Mutating a nanobody against an S4 domain protein

The target is an RNA-binding S4 domain-containing protein from Geosporobacter ferrireducens, and the binder is a 117-residue nanobody.

Target sequence: MEKVILEWQLIENPEHQKIERYCHNCGKKVAFEDSLKRRKNANGKNIYEYAIYKCENGHTWNHKLAVYKSTAEIEEAAPVQTWQGSKLEILKIGAYRELDVEEIEIVIKQVRGKWRIDKLLGQQVHDLSRSQIEKYIKKGAVLLDGEKVKPSTLLKEQQRISLLLNIFI

Starting nanobody: DVQLVESGGGVVQPGGSLRLSCVASGYTLNPFYLGWYRQAPGKEREKVAHIWRLSNIKYADSAKGRFTISRDESKNTVYLQMNSLRPEDTAAYYCRALDGSTFEFYWGQGTLVTVSS

Here is the predicted structure of the unmutated complex.
């Protein structure tokens, strides 16, 4: 039986992280949000790093972050704390289940702005749909300080989100 | 592409020690999870030890008290110190990572450990 603890800082409002850009599939300027997915591709002698952004209709934009000449440059560019996770980890419930994790506990360290639990989990949980997230919140698979909550509940500092993975079936 | 490269395997007598290393090479690796697994000939691959980013360490029962997992954040390296080795520890040892940026699993190619008199 294993419980994994994450620590999150909800400092940037997701709405403030949007980049307005023309979407050729929507045919107009729309807001793109960072999906928090990253991709590295080799092309000729260069290695390109991209952030994957998505519009509200699910169309993608690959935002270039960096160009490297070698893997040594990538390693030198890495911060001293390269094993340190991001402030908001991507979650895939299936990956945690594969590792026999029964519970994920997320400690909310800081909050700036308004953060709904359903929107936050919908953003960070990449292997479930938004409607599945709401369903699991209503089923009590997601607890806030040990209590069942509404999907629209706003998060506050020092709260603990518990994901009970045995109920996420 | 991200590669995990194990090293430090070899042939050792019972009661001996080996230190395995797993170095992440390639682009950007920001692992939440690092684990050591082993597979003896004809057997299923099994977990030996793992470490989560927040220092949540766990050992298989067969490894407790003899093996120690650790990591060096400055070198993107995870280690498995294996002491008091026994013939039943003979296996190919594999490093496994869960990348925090992509949330994808990676396996190393393996390093062979043989414990024989």
């Amino acid at each position: 039986m294993e419980k994994v603890i994450l620590e999150w800082q909800l400092i940037e409002n997701p709405e403030h992280q949007k980049i307005e850009r023309y979407c050729h599939n929507c045919g107009k300027k729309v807001a793109f949000e960072d999906s928090l997915k990253r991709r590295k591709n080799a092309n000729g002698k260069n290695i390109y790093e991209y952030a994957i952004y998505k519009c509200e209709n699910g169309h993608t934009w690959n935002h270039k972050l960096a160009v490297y000449k070698s893997t040594a440059e990538i390693e030198e560019a890495a911060p001293v704390q390269t094993w340190q996770g991001s402030k908001l980890e991507i979650l895939k419930i299936g990956a945690y289940r594969e590792l026999d994790v029964e519970e994920i506990e997320i400690v909310i360290k800081q909050v700036r702005g308004k953060w709904r639990i359903d929107k936050l989990l919908g953003q960070q949980v990449h292997d479930l749909s938004r409607s599945q997230i709401e369903k699991y919140i209503k089923k009590g698979a997601v607890l806030l300080d040990g209590e069942k909550v509404k999907p629209s509940t706003l998060l506050k500092e020092q709260q603990r989100i518990s994901l009970l993975l045995n109920i996420f079936i | 592409d991200v590669q995990l490269v194990e090293s430090g395997g070899g042939v050792v007598q019972p009661g001996g020690s080996l230190r395995l290393s797993c170095v992440a090479s390639g682009y950007t690796l920001n692992p939440f999870y690092l684990g050591w697994y082993r597979q003896a000939p004809g057997k299923e691959r099994e977990k030996v030890a793992h470490i989560w980013r927040l220092s949540n360490i766990k050992y298989a029962d067969s490894a407790k008290g003899r093996f120690t997992i650790s990591r060096d954040e400055s070198k993107n390296t995870v280690y498995l110190q294996m002491n008091s080795l026994r013939p039943e520890d003979t296996a190919a040892y594999y490093c496994r990572a869960l990348d925090g940026s992509t949330f994808e699993f990676y396996w190393g190619q393996g390093t062979l450990v043989t414990v024989s008199s």

Residues are numbered sequentially along each chain, not by an antibody scheme. Every structure here, and every gain, loss or tie, is estimated by computation rather than measured.

The starting design sits across the target's N-terminal strand and a loop and helix running from K87 to V101. In CDR2, W52 lies against target V4, Y96, L99 and V101, and joins H50 in hydrogen bonding to target E2. L54 and N56 also meet the strand, while R53 forms a salt bridge with target E89. From CDR1, F32 touches that same glutamate and Y33 rests on target L99. CDR3 sets F103 and F105 against the loop and helix, with salt bridges from R96 to target E98 and from E104 to target K92. Each trial mutates the parent, meaning the best nanobody so far.

1. What happens when CDR3 exchanges a ring for an acid, in F105E? Predicted binding is reduced. In the parent, F105 packs against A95 and L99 on the target helix, whereas the variant cannot be placed with confidence. A charged carboxylate is probably a poor match for that nonpolar patch, especially with target E98 nearby. The starting design remains the parent.

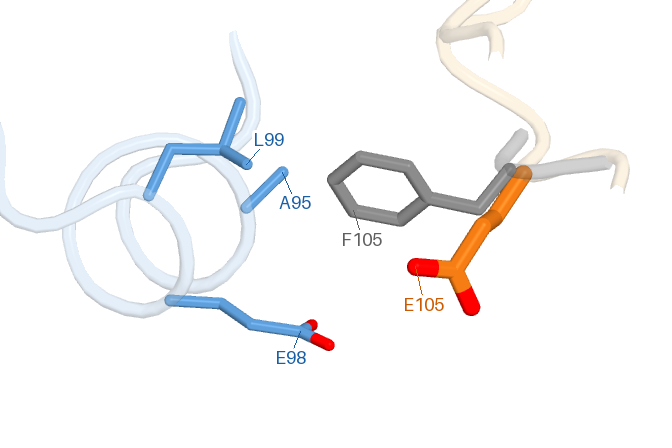
F105E is laid onto the earlier pose beside target A95, E98 and L99, with the old side chain gray, the new one orange and target residues blue. These views use one predicted model apiece and draw its polar contacts as dashes; some don't hold up in repeat predictions, and the text doesn't count them.

2. How do G100L and F103E fare together in CDR3? The pair is predicted to be deleterious and is dropped. Binder G100 only grazes target I90 in the parent, while F103 lies along target I90, L91, K92, A95 and Y96. The variant has no reliable pose. Charge against a largely nonpolar surface could be responsible, as could bulk in place of glycine, and this trial cannot separate them.

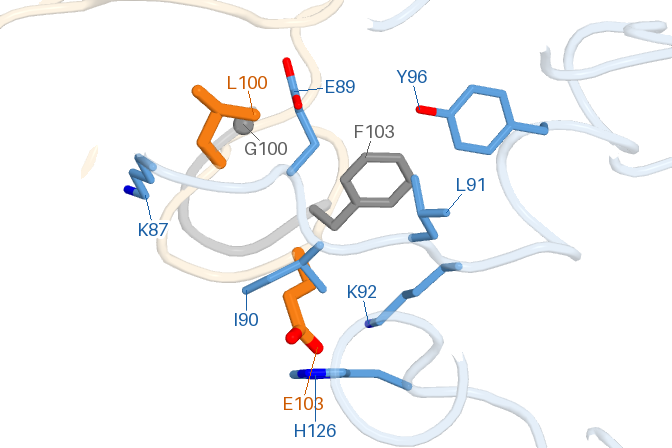
G100L and F103E are shown with target residues including E89, I90, K92 and Y96.

3. What if that side chain is removed altogether, with F103G? Predicted affinity rises sharply. The ring's broad contact gives way to a light touch on target I90, K92 and A95, and the nanobody shifts. Binder F32 now reaches target L6 and binder L98 reaches target Y96, although N56 loses its hydrogen bond to the backbone of target K3. The ring may have been holding the nanobody in a less favorable position. F103G is carried forward.

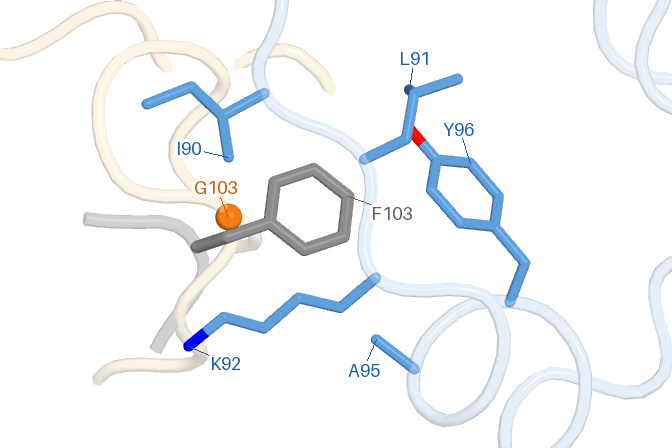
F103G is shown beside target I90, L91, K92, A95 and Y96.

4. How does CDR2 respond to H50R? Predicted binding is reduced, so the parent stands. The histidine's hydrogen bond to target E2 becomes a salt bridge, but binder L54 comes away from target L6 and E7, and binder K58 from E2. Accommodating the longer arginine seems to cost more along the strand than the charge pair returns.

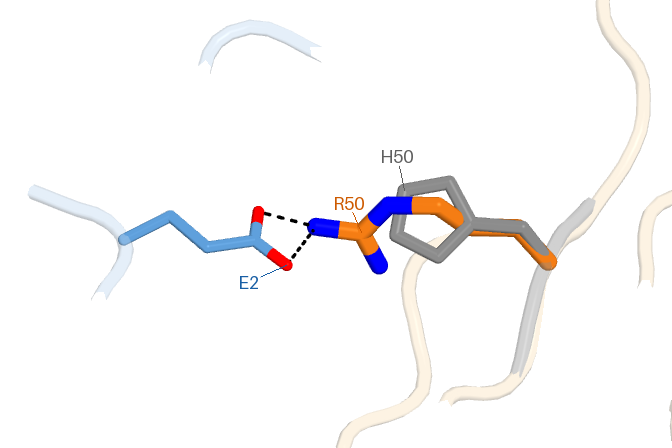
H50R is shown at target E2, with the old binder laid onto the new pose.

5. What comes of combining G103W with E104I in CDR3? Predicted affinity falls steeply, and neither mutation is kept. In the parent, G103 hardly meets the target, and E104 both packs against target K92 and pairs with its charge. No dependable pose emerges for the variant. Tryptophan may crowd the site and isoleucine cannot form the salt bridge, but their shares of the loss are unknown.

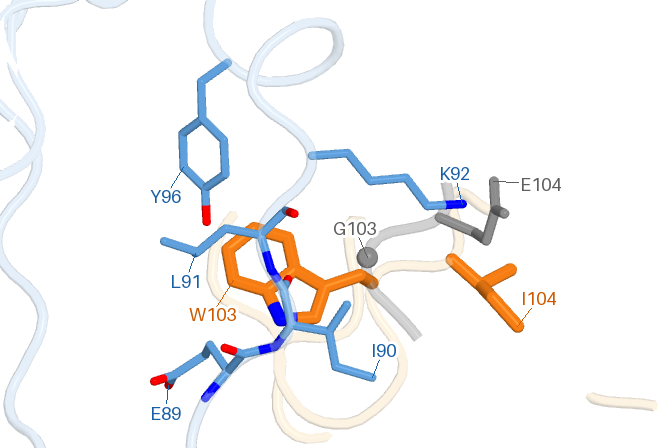
G103W and E104I are laid onto the earlier pose near target E89, I90, L91, K92 and Y96.

6. And what does G103Y do on its own? It is predicted to be strongly deleterious, and glycine stays. Tyrosine covers the target surface that phenylalanine once did and adds hydrogen bonds to target Y96 and the I90 backbone. The N56 bond to target K3 returns, and binder L98 moves from target Y96 to A95, while F32 leaves target L6 and K58 leaves target E2. A ring here apparently makes its own contacts at the expense of the overall fit.

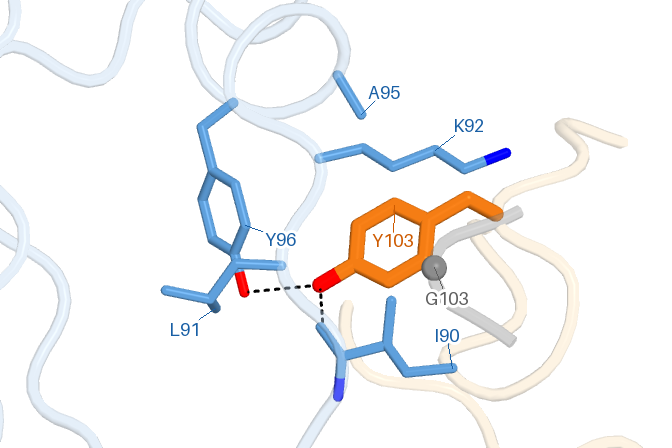
G103Y is shown against target I90, L91, K92, A95 and Y96.

7. Where do R96P and S101N, both in CDR3, take the design? Predicted binding is greatly reduced, and the pair is set aside. Proline gives up the salt bridge to target E98, while asparagine, like serine, merely brushes target K87 and I90. The pose moves, binder R53 switches from target E89 to E7, and both F32 and L54 lose target L6. The missing charge and proline's backbone constraint are plausible causes, though neither mutation is tested alone.

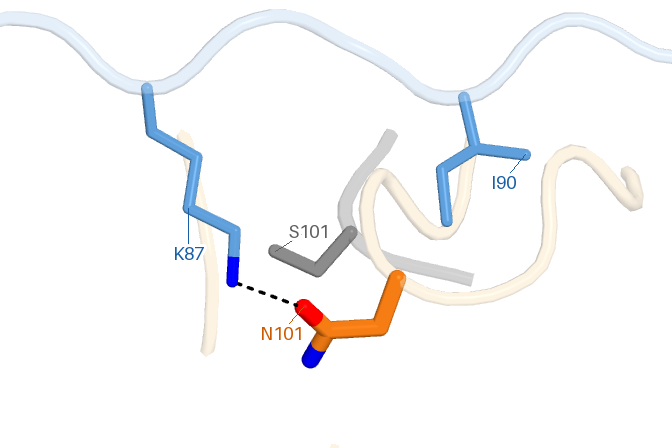
S101N is shown near target K87 and I90.

8. What is the effect of T28G with L29I, at the edge of the interface in CDR1? Predicted binding is improved, and both enter the parent. Position 28 skims target K87 before and after, and I29 now does so too, where leucine had no steady contact. The clearer gains lie elsewhere: binder N30 hydrogen bonds to target E89, W52 packs against target E2, and L98 adds target A95. The pair may let CDR1 settle differently, but neither can be credited separately.

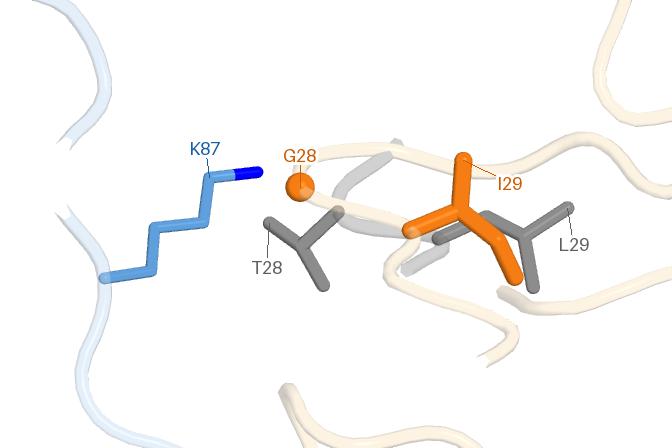
T28G and L29I are shown near target K87.

9. Does it matter if that new glycine becomes glutamine, in G28Q? The mutation is predicted to be neutral, and the parent keeps G28. Either residue makes only glancing contact with target K87, and binder W52 loses its packing on target E2 at no evident cost. This peripheral position appears not to need glycine's flexibility.

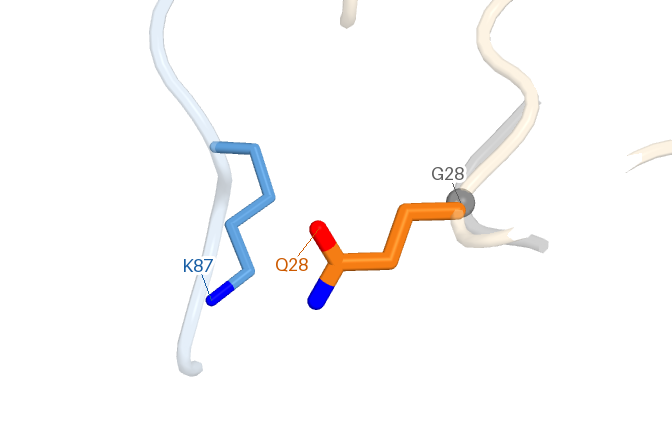
G28Q is shown beside target K87.

10. With CDR1 altered, what happens when G103F restores the original residue? Predicted affinity falls a long way, so G103 remains. The ring again lies on target I90, K92, A95 and Y96, and the pose shifts. Binder F32 gains target Y96 and N56 regains target K3, but the N30 bond to target E89, the R96 bridge to target E98 and the W52 packing on target E2 all go. This reversal supports the idea that a ring at 103 disturbs the wider interface.

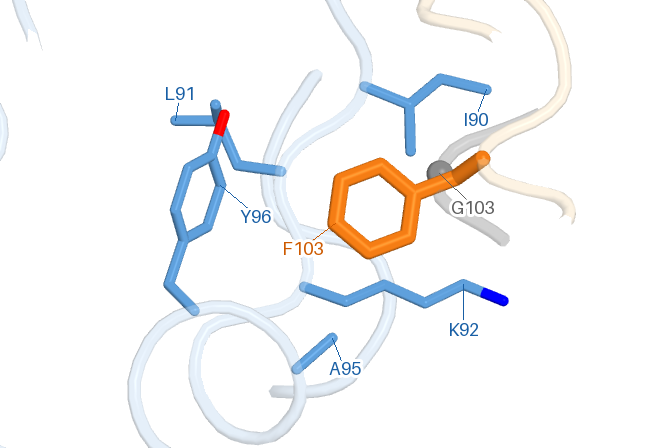
G103F is shown against target I90, L91, K92, A95 and Y96.

11. How is L98Y received, where CDR3 faces the target helix? Predicted binding is much reduced, and leucine is retained. Tyrosine preserves the packing on target A95 and Y96 and adds hydrogen bonds to the backbone of target I90 and K92. Meanwhile, binder E104 stops packing against K92 and W52 against target E2. The larger, more polar side chain may fit this space poorly, although the contacts hardly account for so large a drop.

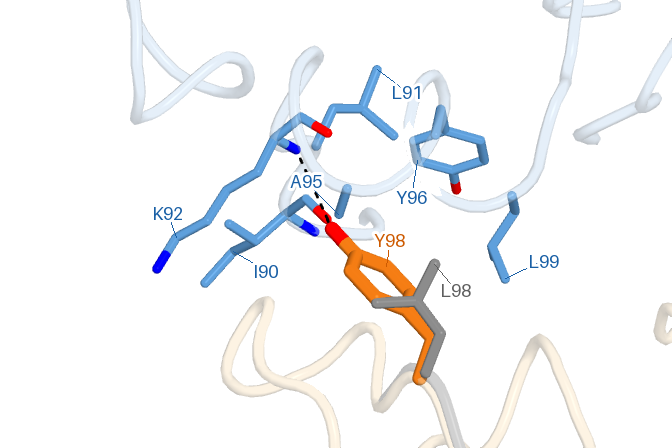
L98Y is shown among target I90, L91, K92, A95, Y96 and L99.

12. What follows from placing a hydrophobic side chain in CDR3 with S101L? It is predicted to be deleterious and is not kept. Leucine, like serine, scarcely reaches target I90, so it finds little to bury itself against. Binder N30 loses target E89, L54 loses target L6, and W52 no longer packs on target E2, which suggests an indirect effect on how the loops sit.

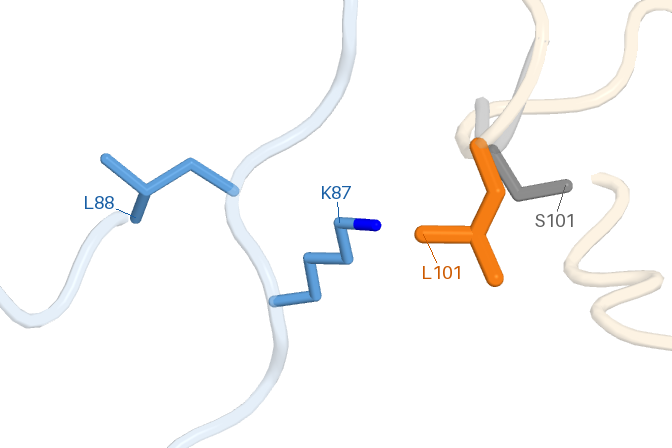
S101L is shown near target K87 and L88.

13. What does a smaller hydrophobic residue do in CDR1, with F32V? Predicted affinity rises, and this variant becomes the parent. Phenylalanine lies on target V4 and L6, whereas valine packs against target E89. Binder N56 recovers its bond to the target K3 backbone, and W52 gives up packing on target E2. The compact side chain may fit more easily between strand and loop. The N56 bond is unlikely to be the whole explanation, since it also appears with G103Y and G103F.

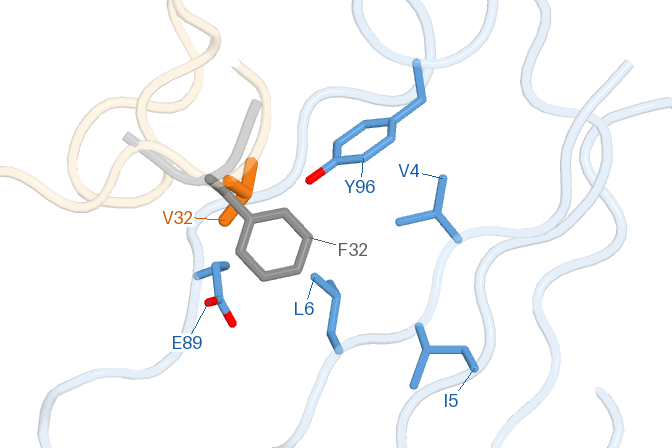
F32V is shown with target V4, I5, L6, E89 and Y96.

14. How do two tyrosines in CDR3, G100Y and F105Y, compare with the parent? Predicted binding is greatly reduced, and both are discarded. Binder G100 by now makes a backbone-to-backbone hydrogen bond with target I90, which Y100 keeps while also packing on target E89. Y105 still covers target A95 and L99 and bonds to the A95 backbone, but leaves target E98. Binder N30 loses E89 and L98 loses A95. Either tyrosine could be responsible.

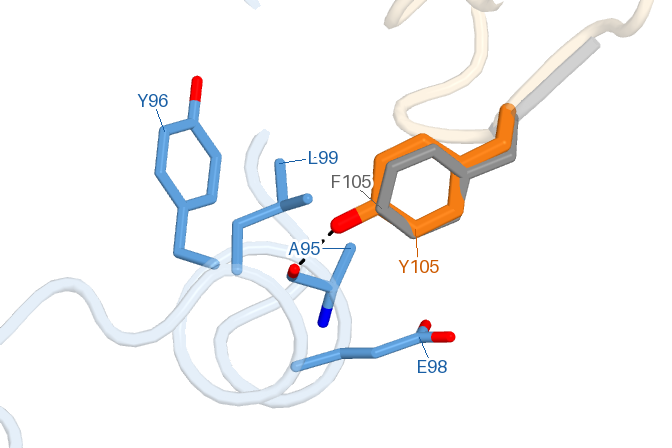
F105Y is shown beside target A95, Y96, E98 and L99.

15. What about a ring at position 100 alone, in G100F? This is predicted to be strongly deleterious, leaving the parent as it is. The backbone bond to target I90 survives and the ring lies on target E89, but binder N30 again loses E89 and L98 again loses target A95. A large side chain here may displace N30 or strain a turn suited to glycine. The previous loss therefore need not have come from F105Y.

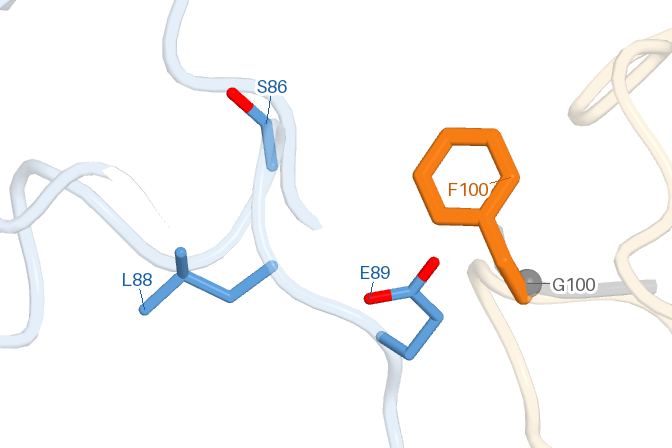
G100F is shown near target S86, L88 and E89, with the old binder laid onto the new pose.

16. What changes when Y33F removes a hydroxyl from CDR1? Predicted binding is essentially unchanged, and the parent keeps tyrosine. Both rings rest on target L99, so the contact seems to depend on the nonpolar ring, with little contribution from the hydroxyl.

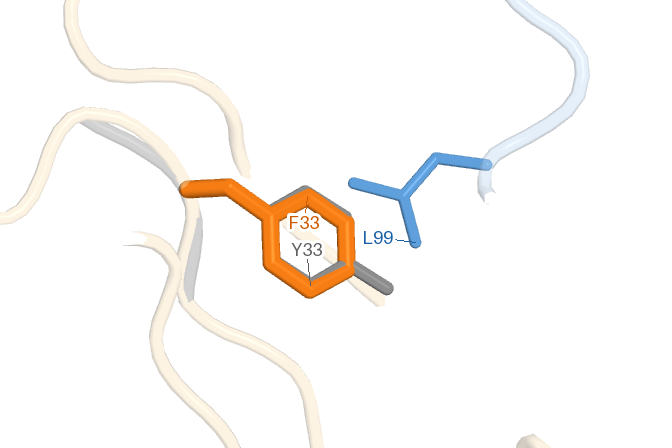
Y33F is shown at target L99, with the old binder laid onto the new pose.

17. How does L54F in CDR2 combine with G100R in CDR3? Predicted affinity falls, and neither is adopted. F54 keeps target E7 but loses target I5. R100 retains the backbone bond to target I90, forms a salt bridge with target E89 and bonds to the target K87 backbone, while W52 regains packing on target E2. Yet binder N30 and L98 lose the same contacts as with the rings at 100. Bulk there may again be costly, though L54F could contribute.

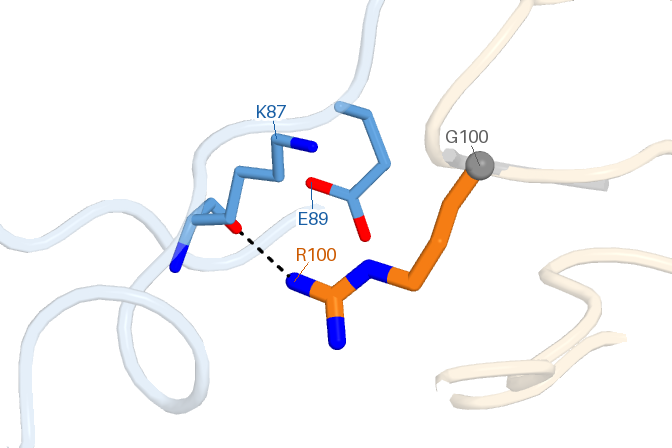
G100R is shown with target K87 and E89, with the old binder laid onto the new pose.

The best design overall comes from trial 13 and carries T28G, L29I, F32V and F103G. Its interface is modelled with confidence, and its predicted binding is greatly improved over the start.

Final nanobody: DVQLVESGGGVVQPGGSLRLSCVASGYGINPVYLGWYRQAPGKEREKVAHIWRLSNIKYADSAKGRFTISRDESKNTVYLQMNSLRPEDTAAYYCRALDGSTGEFYWGQGTLVTVSS

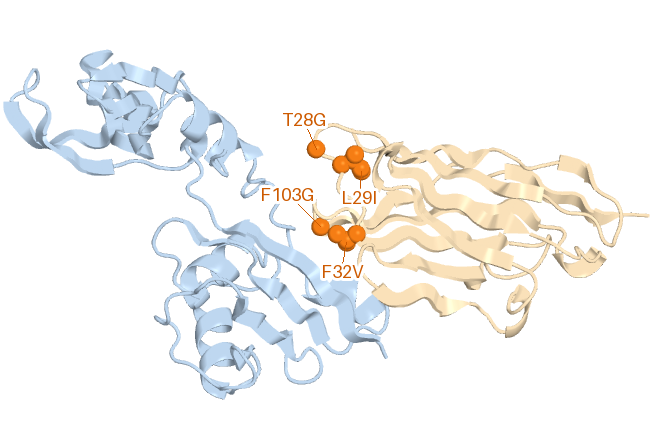
The final complex has the target in pale blue, the binder in pale orange and the side chains that differ from the start as orange spheres.

What, then, does this target want? The predictions favor a nonpolar core, with binder W52 against target V4, Y96, L99 and V101, a ring at 33 on target L99, and leucine at 98 and phenylalanine at 105 on the helix. Around it, binder R53, R96 and E104 pair with target E89, E98 and K92, and N30 also bonds to E89. Binder H50, L54 and N56 hold the target strand through E2, I5, E7 and the K3 backbone. Several of these residues are never varied alone, so their roles rest on the modelled contacts.

The predictions also favor restraint in size: valine at binder position 32, glycine at 103, and glycine at 100, where the backbone meets target I90. Position 28 accepts glycine or glutamine, and 33 accepts tyrosine or phenylalanine. They disfavor rings at 100 and 103, tyrosine at 98, an acid at 105, leucine at 101 and arginine at 50. Above all, they favor side chains that preserve the fit of the whole nanobody, since a new hydrogen bond or salt bridge here often comes with losses elsewhere.